Binder variants against a bacterial DUF3077 domain-containing protein

Target sequence: MSTRKNPPFSVDDSINDDNNPSSDLSTFQGCLKRIRDGEGSDGMLWPEENLSEGRRQSLARIDRAAVAILTAVEMLHAASRCESVATPNRHLDEGVVEGLFFACRELAELVCREVRPA

Starting minibinder: SEQREKLRRQAAVILKRSKGANEENRELAEAHARVLTADPDDEEEREELQREWVELMSARFPGLSDRSIENLVSAFAGLPS

Predicted starting complex, target first:
């Protein structure tokens, strides 16, 4: 078990455009770029040294997508049980449920594409 | 593109199915639809819409870890067109 976590989104942006213009961790887009550079679902860079950079990034994306699907399925499962036991005003909205199904489909399609060698 | 058209159709379905929802659920559905239909070339708009969606998701599902929400949003929002 690792205790290392991504640091809070705080960076020194007094010199923001000349030291590291491709990554600005004070912004959502900078954090997203760092994640796309190869972070797996645990927030750690994919560690395998014997893979090309493209394949390592592909595996990190697959890992994130798989965990995201699991999360979405857990939300859908809870929504289904809630329909059995909760009052209707507590049910998850049908549009939100549809969105979670769409997300699962798009993420599963991403996994199917990425798992194949280039 | 076919991918952009697919996402627009998904957004339309989400919005149609949410017409009778309470305010909290409708806000979340609308935020999701805006992410799906955002201009992929307008990074500032995409960033703002994705942040809004993350905030609403976190509020709606407080039992999920920040990491789980980040994985869902980053994986979905980063899908290629």
């Amino acid at each position: 078990m690792s205790t290392r976590k991504n640091p809070p989104f705080s960076v020194d942006d007094s010199i923001n455009d000349d030291n590291n213009p491709s990554s600005d961790l004070s912004t959502f887009q900078g954090c997203l770029k760092r994640i796309r550079d190869g972070e797996g679902s645990d927030g750690m860079l994919w560690p395998e040294e014997n893979l090309s950079e493209g394949r390592r990034q592909s595996l990190a994306r697959i890992d994130r997508a798989a965990v995201a699907i699991l999360t979405a399925v857990e939300m859908l499962h809870a929504a289904s049980r809630c329909e059995s036991v909760a009052t209707p005003n507590r049910h998850l909205d049908e549009g939100v449920v549809e969105g979670l199904f769409f997300a699962c489909r798009e993420l599963a399609e991403l996994v199917c594409r990425e798992v194949r060698p280039a | 593109s076919e991918q952009r058209e697919k996402l627009r159709r998904q957004a339309a379905v989400i919005l149609k199915r949410s017409k009778g929802a309470n305010e909290e659920n409708r806000e979340l559905a609308e935020a999701h639809a805006r992410v799906l239909t955002a201009d992929p070339d307008d990074e500032e708009e995409r960033e703002e819409l994705q942040r809004e969606w993350v905030e609403l998701m976190s509020a709606r599902f407080p039992g999920l870890s920040d990491r789980s929400i980040e994985n869902l949003v980053s994986a979905f929002a980063g899908l290629p067109s």

Every structure and binding effect described here is computed, not measured.

Trial 1. Could you say whether the binder swaps Phe61 to Ile, Arg67 to Thr and Leu72 to Ile favour predicted binding over the starting design, our first template? Result: No, they are unfavourable, and the template stays. In it, Phe61 and Leu72 both rest against target Met75, while Arg67 skims a target loop. The variant cannot be placed reliably on the target, so its contacts cannot explain the loss.

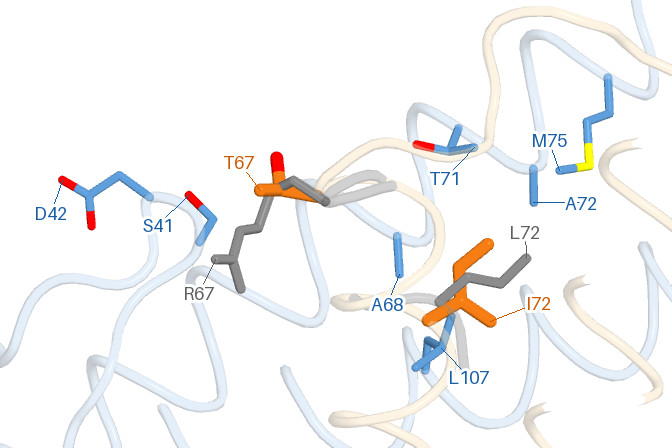
Leu72 to Ile and Arg67 to Thr near target Asp42, Ala68 and Met75, with old side chains gray, new ones orange and target residues blue. Each close-up shows one of several predicted models, with close polar atoms joined by dashes; the text follows the consensus of the predictions, so the two can differ.

Trial 2. True or false: with Gln10 to Tyr, Arg17 to Ala and Gly78 to Ser, the binder is predicted to hold less tightly than the template. Result: True, far less tightly, and the swaps are dropped. Gln10 normally hydrogen-bonds to target Glu106, Arg17 forms salt bridges with target Glu94 and Glu98, and Gly78 has no lasting partner. No dependable complex emerges for the variant, and no single swap can be blamed.

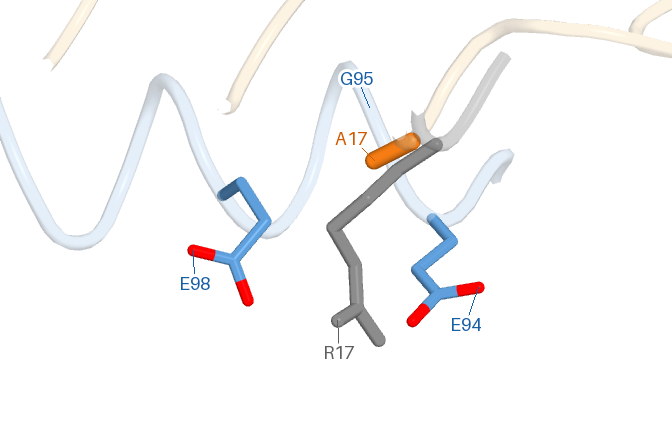
Arg17 to Ala beside target Glu94, Gly95 and Glu98.

Trial 3. Do Leu28 to Tyr, Met57 to Leu and Leu72 to Phe strengthen the binder's predicted hold? Result: Yes, greatly, and this becomes the template. Tyr28 and Leu57 keep their predecessors' partners, target Val96 and Met75 respectively. Phe72, in the fourth helix, retains target Ala68 and Met75 and also reaches target Ala103. Its larger ring plausibly fills the nonpolar space left by these small alanines, although the credit belongs to the three swaps together.

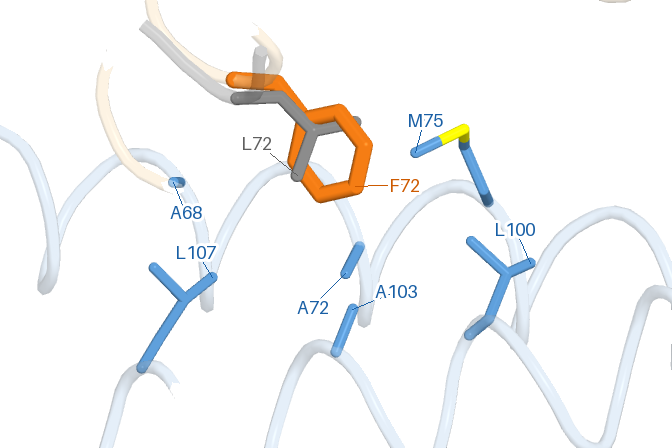
Leu72 to Phe among target Ala68, Met75, Leu100 and Ala103.

Trial 4. Relative to the template, would Lys6 to Asn and Tyr28 to Leu be expected to raise or lower binding? Result: Raise it, most likely, and both are carried forward. In the first helix, Asn6 trades salt bridges with target Glu106 and Glu109 for a hydrogen bond to the former. Leu28 lies against target Val96, as tyrosine does, so a ring seems unnecessary there. These contacts do not clearly explain the gain.

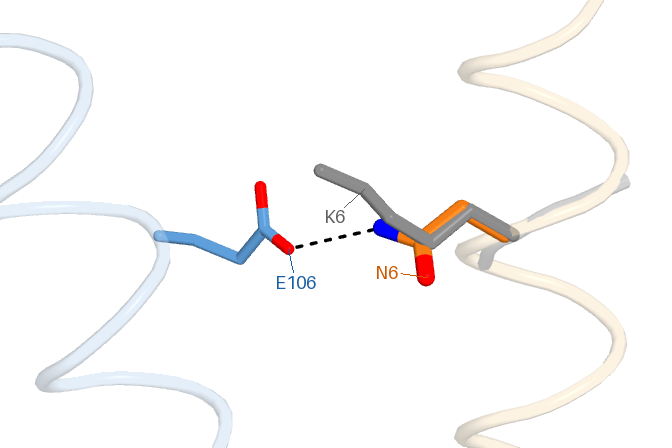
Lys6 to Asn beside target Glu106, with the old binder laid onto the new pose.

Trial 5. How do Asn6 to Lys, Arg17 to Leu and Phe76 to Val look for predicted binding? Result: Promising: it improves, giving a new template. Lys6 regains its salt bridges. Leu17 gives up arginine's charge pairing but still lies along target Glu94 and Glu98, and now meets target Gly95, where the lack of a side chain may leave room for it. Val76 only grazes target Ala103 and Leu107, which phenylalanine presses against. Which swap drives the gain is unresolved.

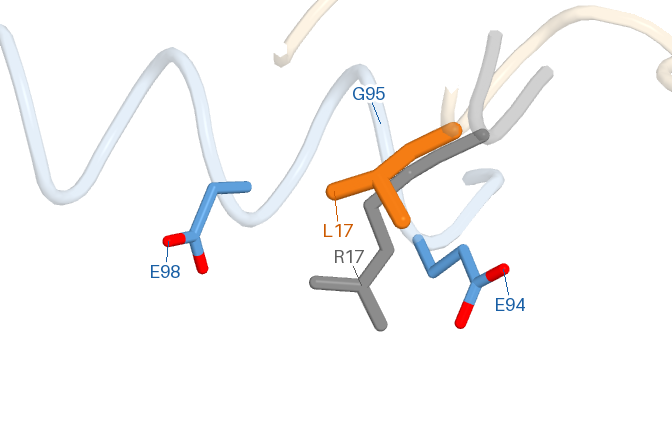
Arg17 to Leu beside target Glu94, Gly95 and Glu98.

Trial 6. Does predicted binding survive Leu17 to Ile, Arg51 to Tyr and Leu64 to Glu intact? Result: Yes, intact but no better, so the template stays. Ile17 meets the same target residues as leucine, and binder position 51 remains unengaged. Glu64 loses leucine's contact with target Met75 and puts a negative charge near target Glu74, yet the combination shows no clear cost.

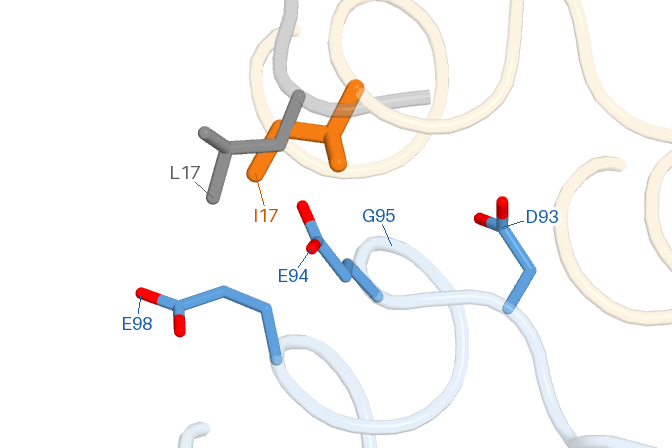
Leu17 to Ile beside target Asp93, Glu94, Gly95 and Glu98.

Trial 7. Could you say whether Glu43 to Asp and Glu70 to Arg are favourable for predicted binding? Result: They are neutral, and neither is kept. Asp43, in the third helix, gains a hydrogen bond to target Ser22, which may add little because water competes for such bonds. Binder position 70 finds no regular partner with either charge.

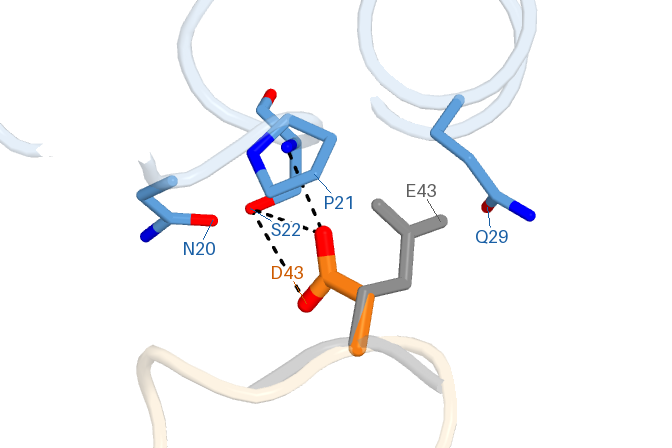
Glu43 to Asp near target Ser22 and Gln29, with the old binder laid onto the new pose.

Trial 8. True or false: the variant with Glu47 to Ala and Glu70 to Arg is predicted to bind less tightly than the template. Result: False; the two are roughly equal, and the template stands. Glu47 only brushes target Leu32, so alanine probably has little to lose by falling short of it. Arg70 again leaves the target largely alone.

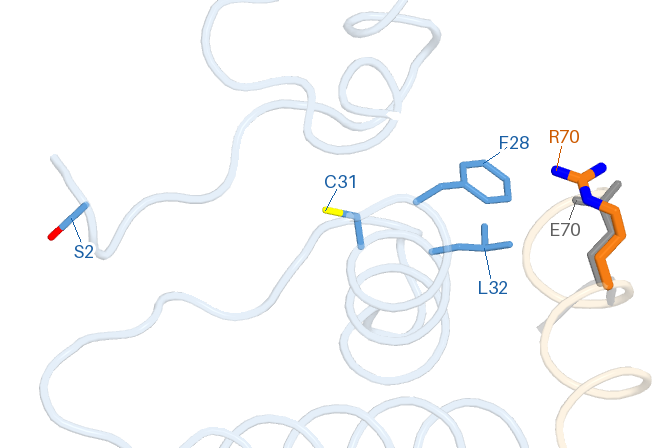
Glu70 to Arg, with target Phe28, Cys31 and Leu32.

Trial 9. Do Lys6 to Arg and Arg51 to Ala strengthen the modelled hold on the target? Result: No, it stays roughly where it is, as does the template. Arg6 keeps the salt bridge to target Glu106 but not the one to target Glu109, suggesting that the latter is dispensable. Binder position 51 engages the target neither before nor after.

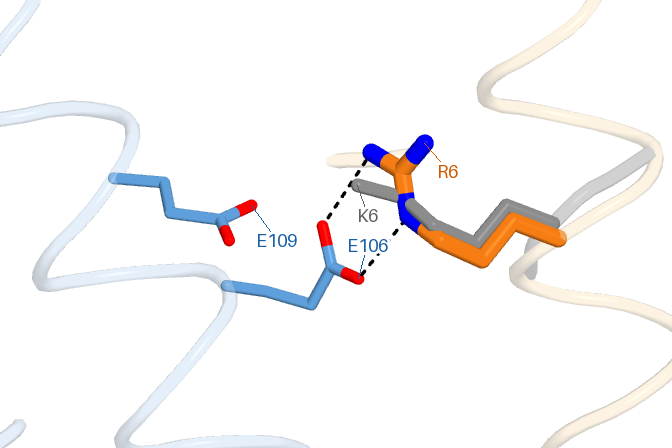
Lys6 to Arg beside target Glu106 and Glu109.

Trial 10. Would Ala59 to Met, Leu64 to Asp and Phe72 to Trp be expected to raise or lower binding relative to the template? Result: Lower it, most likely, so they are set aside. Trp72 reaches target Leu107 but loses target Thr71 and Met75. Asp64 also leaves target Met75 and brings its charge near target Glu74, while binder position 59 stays out of contact. Uncovering the methionine from both positions may be the cost, since trial 6 tolerates an acid at 64 with Phe72 present.

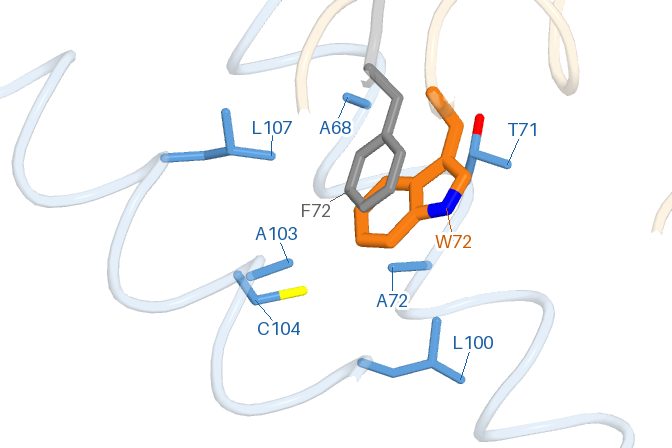
Phe72 to Trp among target Ala68, Thr71, Ala103 and Leu107.

Trial 11. How do Leu17 to Glu, Val54 to Phe and Asp66 to Ser look for computed binding? Result: Unremarkable, with little change, and none is adopted. Glu17 loses contact with target Glu98 and sits near the like-charged target Glu94, but forms a backbone hydrogen bond with target Gly95. Phe54 newly reaches target Phe28, and binder position 66 remains unpartnered. Gains may offset the repulsion, or each effect may simply be small.

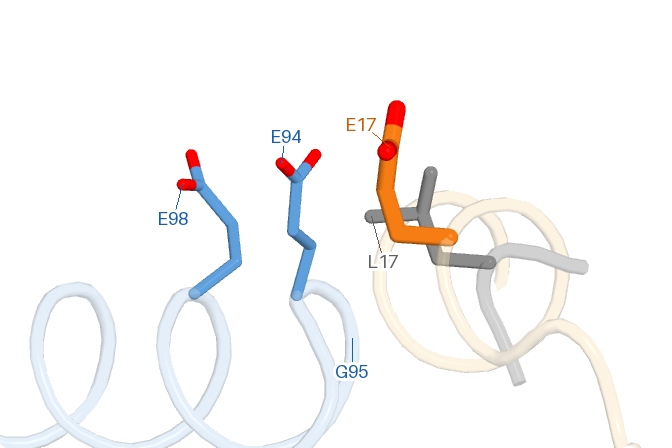
Leu17 to Glu beside target Glu94, Gly95 and Glu98.

Trial 12. Does modelled binding survive Glu70 to Ala, Phe72 to Tyr and Ala75 to Val intact? Result: Yes, at about the same level, and the template is unchanged. Tyr72 loses target Leu100 but keeps the ring's other partners, including target Met75. Val75 settles against target Arg64, Ala65, Ala68 and Leu107, a surface alanine only skims, and Ala70 lightly meets the region around target Leu32. The added contact brings no net benefit.

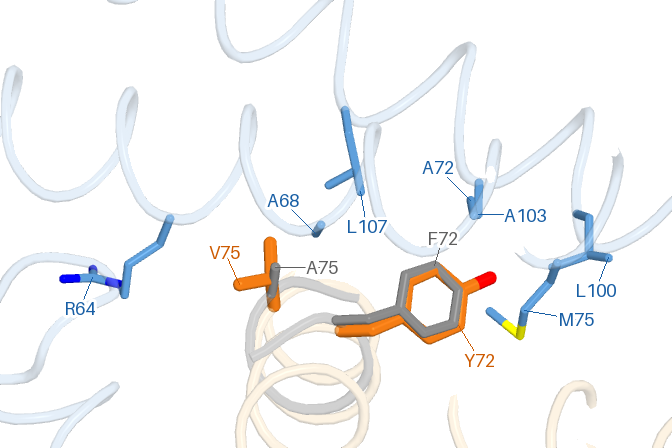
Phe72 to Tyr and Ala75 to Val among target Arg64, Ala68, Met75 and Leu107.

Trial 13. Would you call Ala12 to Glu and Asp66 to Ser favourable for predicted binding? Result: They are neither favourable nor harmful, and the template stays. Neither position has a persistent target partner before or after, which probably explains why changing their charges matters so little.

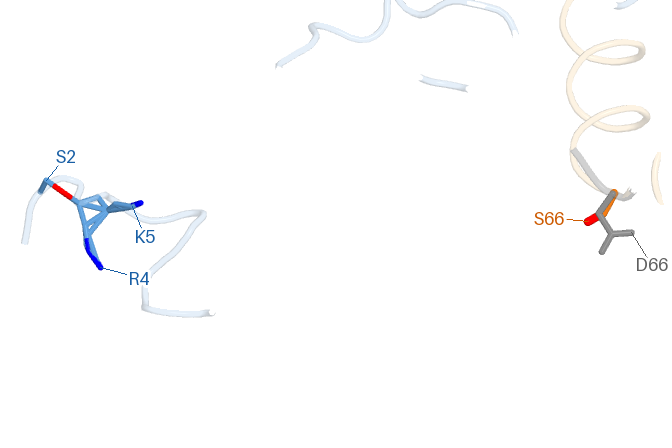
Asp66 to Ser, with target Ser2, Arg4 and Lys5.

Trial 14. True or false: His32 to Asn with Val76 to Glu gives weaker predicted binding than the template. Result: False; it is roughly equal, and the swaps are not kept. His32, in the second helix, lies over target Gly99, which the smaller asparagine hardly reaches. Glu76 makes fuller contact with target Ala103 than valine does. Both binder positions appear forgiving, though their effects could cancel.

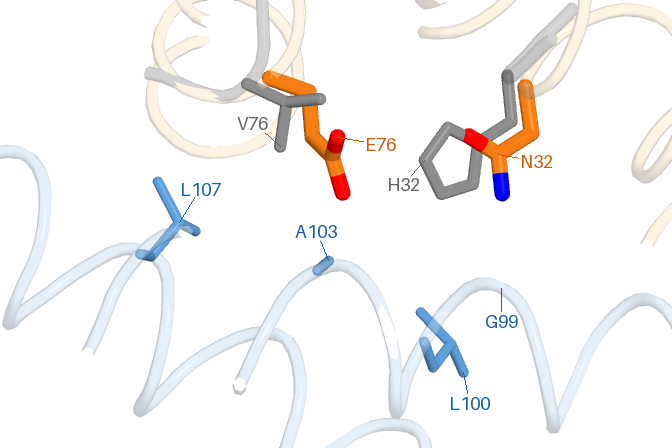
His32 to Asn and Val76 to Glu near target Gly99, Leu100, Ala103 and Leu107.

Trial 15. Do Lys6 to Ile and Arg51 to Trp strengthen the binder's predicted grip? Result: No, it stays about level, and the template remains. Ile6 cannot form lysine's salt bridges, but binder Gln3 picks up a hydrogen bond to target Glu106, and Trp51 finds a new partner in target Pro7. Together with trial 4, this suggests that a positive charge at binder position 6 is optional.

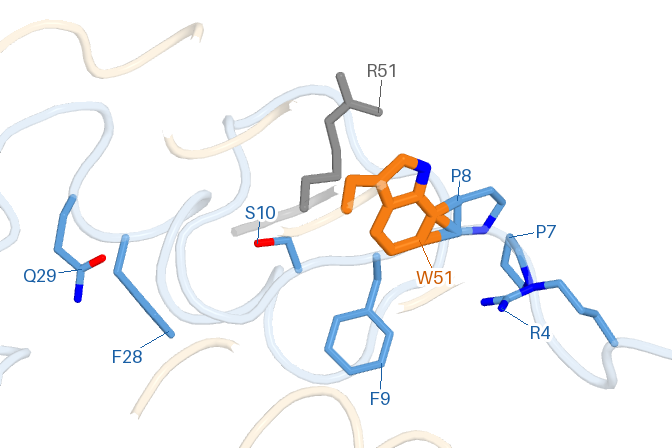
Arg51 to Trp near target Pro7, Phe9 and Phe28.

Trial 16. Relative to the template, would Lys6 to Arg, Phe61 to Asn and Phe72 to Gly be expected to raise or lower binding? Result: Lower it sharply, and the variant is discarded. In the template, Phe61 covers target Met75, Ala78 and Leu92, while Phe72 spans the nonpolar surface between target Ala68 and Ala103. The variant has no trustworthy bound arrangement. Since Arg6 is tolerated in trial 9, losing one or both rings is the likelier cause.

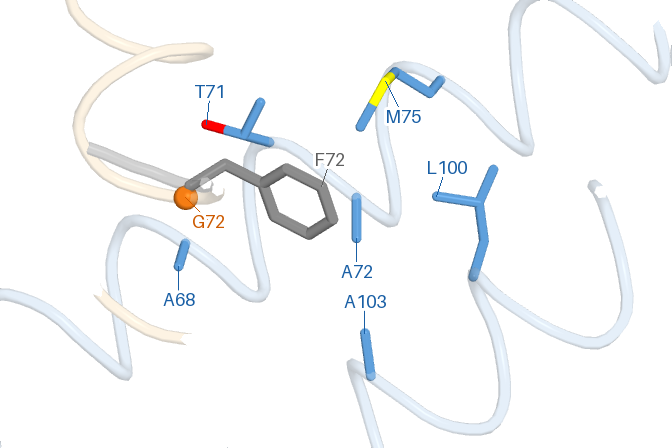
Phe72 to Gly among target Ala68, Met75, Leu100 and Ala103, with the variant laid onto the earlier design's pose.

Trial 17. How do Ala21 to His, Glu55 to Gln and Arg67 to Tyr look for predicted binding? Result: Unremarkable, with no real change, so the template holds. His21 loses alanine's contact with target Asp93, and Tyr67 leaves target Asp42 to graze target Val67. Binder position 55 stays uninvolved. The lost contacts seem to contribute little.

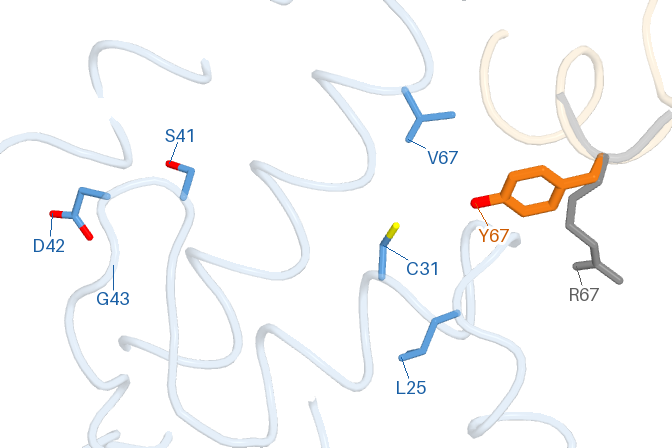
Arg67 to Tyr near target Ser41, Asp42 and Val67.

The best design overall is the template from trial 5, predicted to bind far better than the start. It carries Arg17 to Leu, Met57 to Leu, Leu72 to Phe and Phe76 to Val.

Its sequence: SEQREKLRRQAAVILKLSKGANEENRELAEAHARVLTADPDDEEEREELQREWVELLSARFPGLSDRSIENFVSAVAGLPS

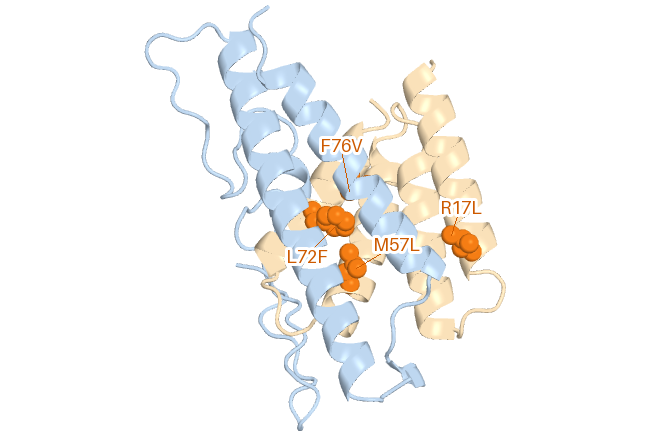
The final complex, with the target pale blue, the binder pale orange and side chains that differ from the start as orange spheres.

Above all, the predictions favour nonpolar cover around target Met75. At binder position 72 they favour phenylalanine, lying across target Ala68, Thr71, Ala72, Met75, Leu100 and Ala103, with tyrosine tolerated. In the binder's loop they favour keeping Phe61 against target Met75, Ala78 and Leu92. Variants with isoleucine, tryptophan or glycine at 72, or isoleucine or asparagine at 61, all fare worse, so these are best avoided, though none is tested alone.

The binder's first helix supplies much of the remaining interface, with Gln10 hydrogen-bonded to target Glu106 and binder Val13 and Ile14 against target Phe102. Keeping Gln10 is prudent, since the only variant replacing it does far worse, albeit with other swaps. Leucine or isoleucine suits binder position 17, and even glutamate passes in combination. Although this face of the target is acidic, the predictions do not require salt bridges from binder positions 6 or 17, nor do they reward extra contacts from positions 43, 51 or 54. They favour a well-fitted aromatic centre and allow considerable freedom around it.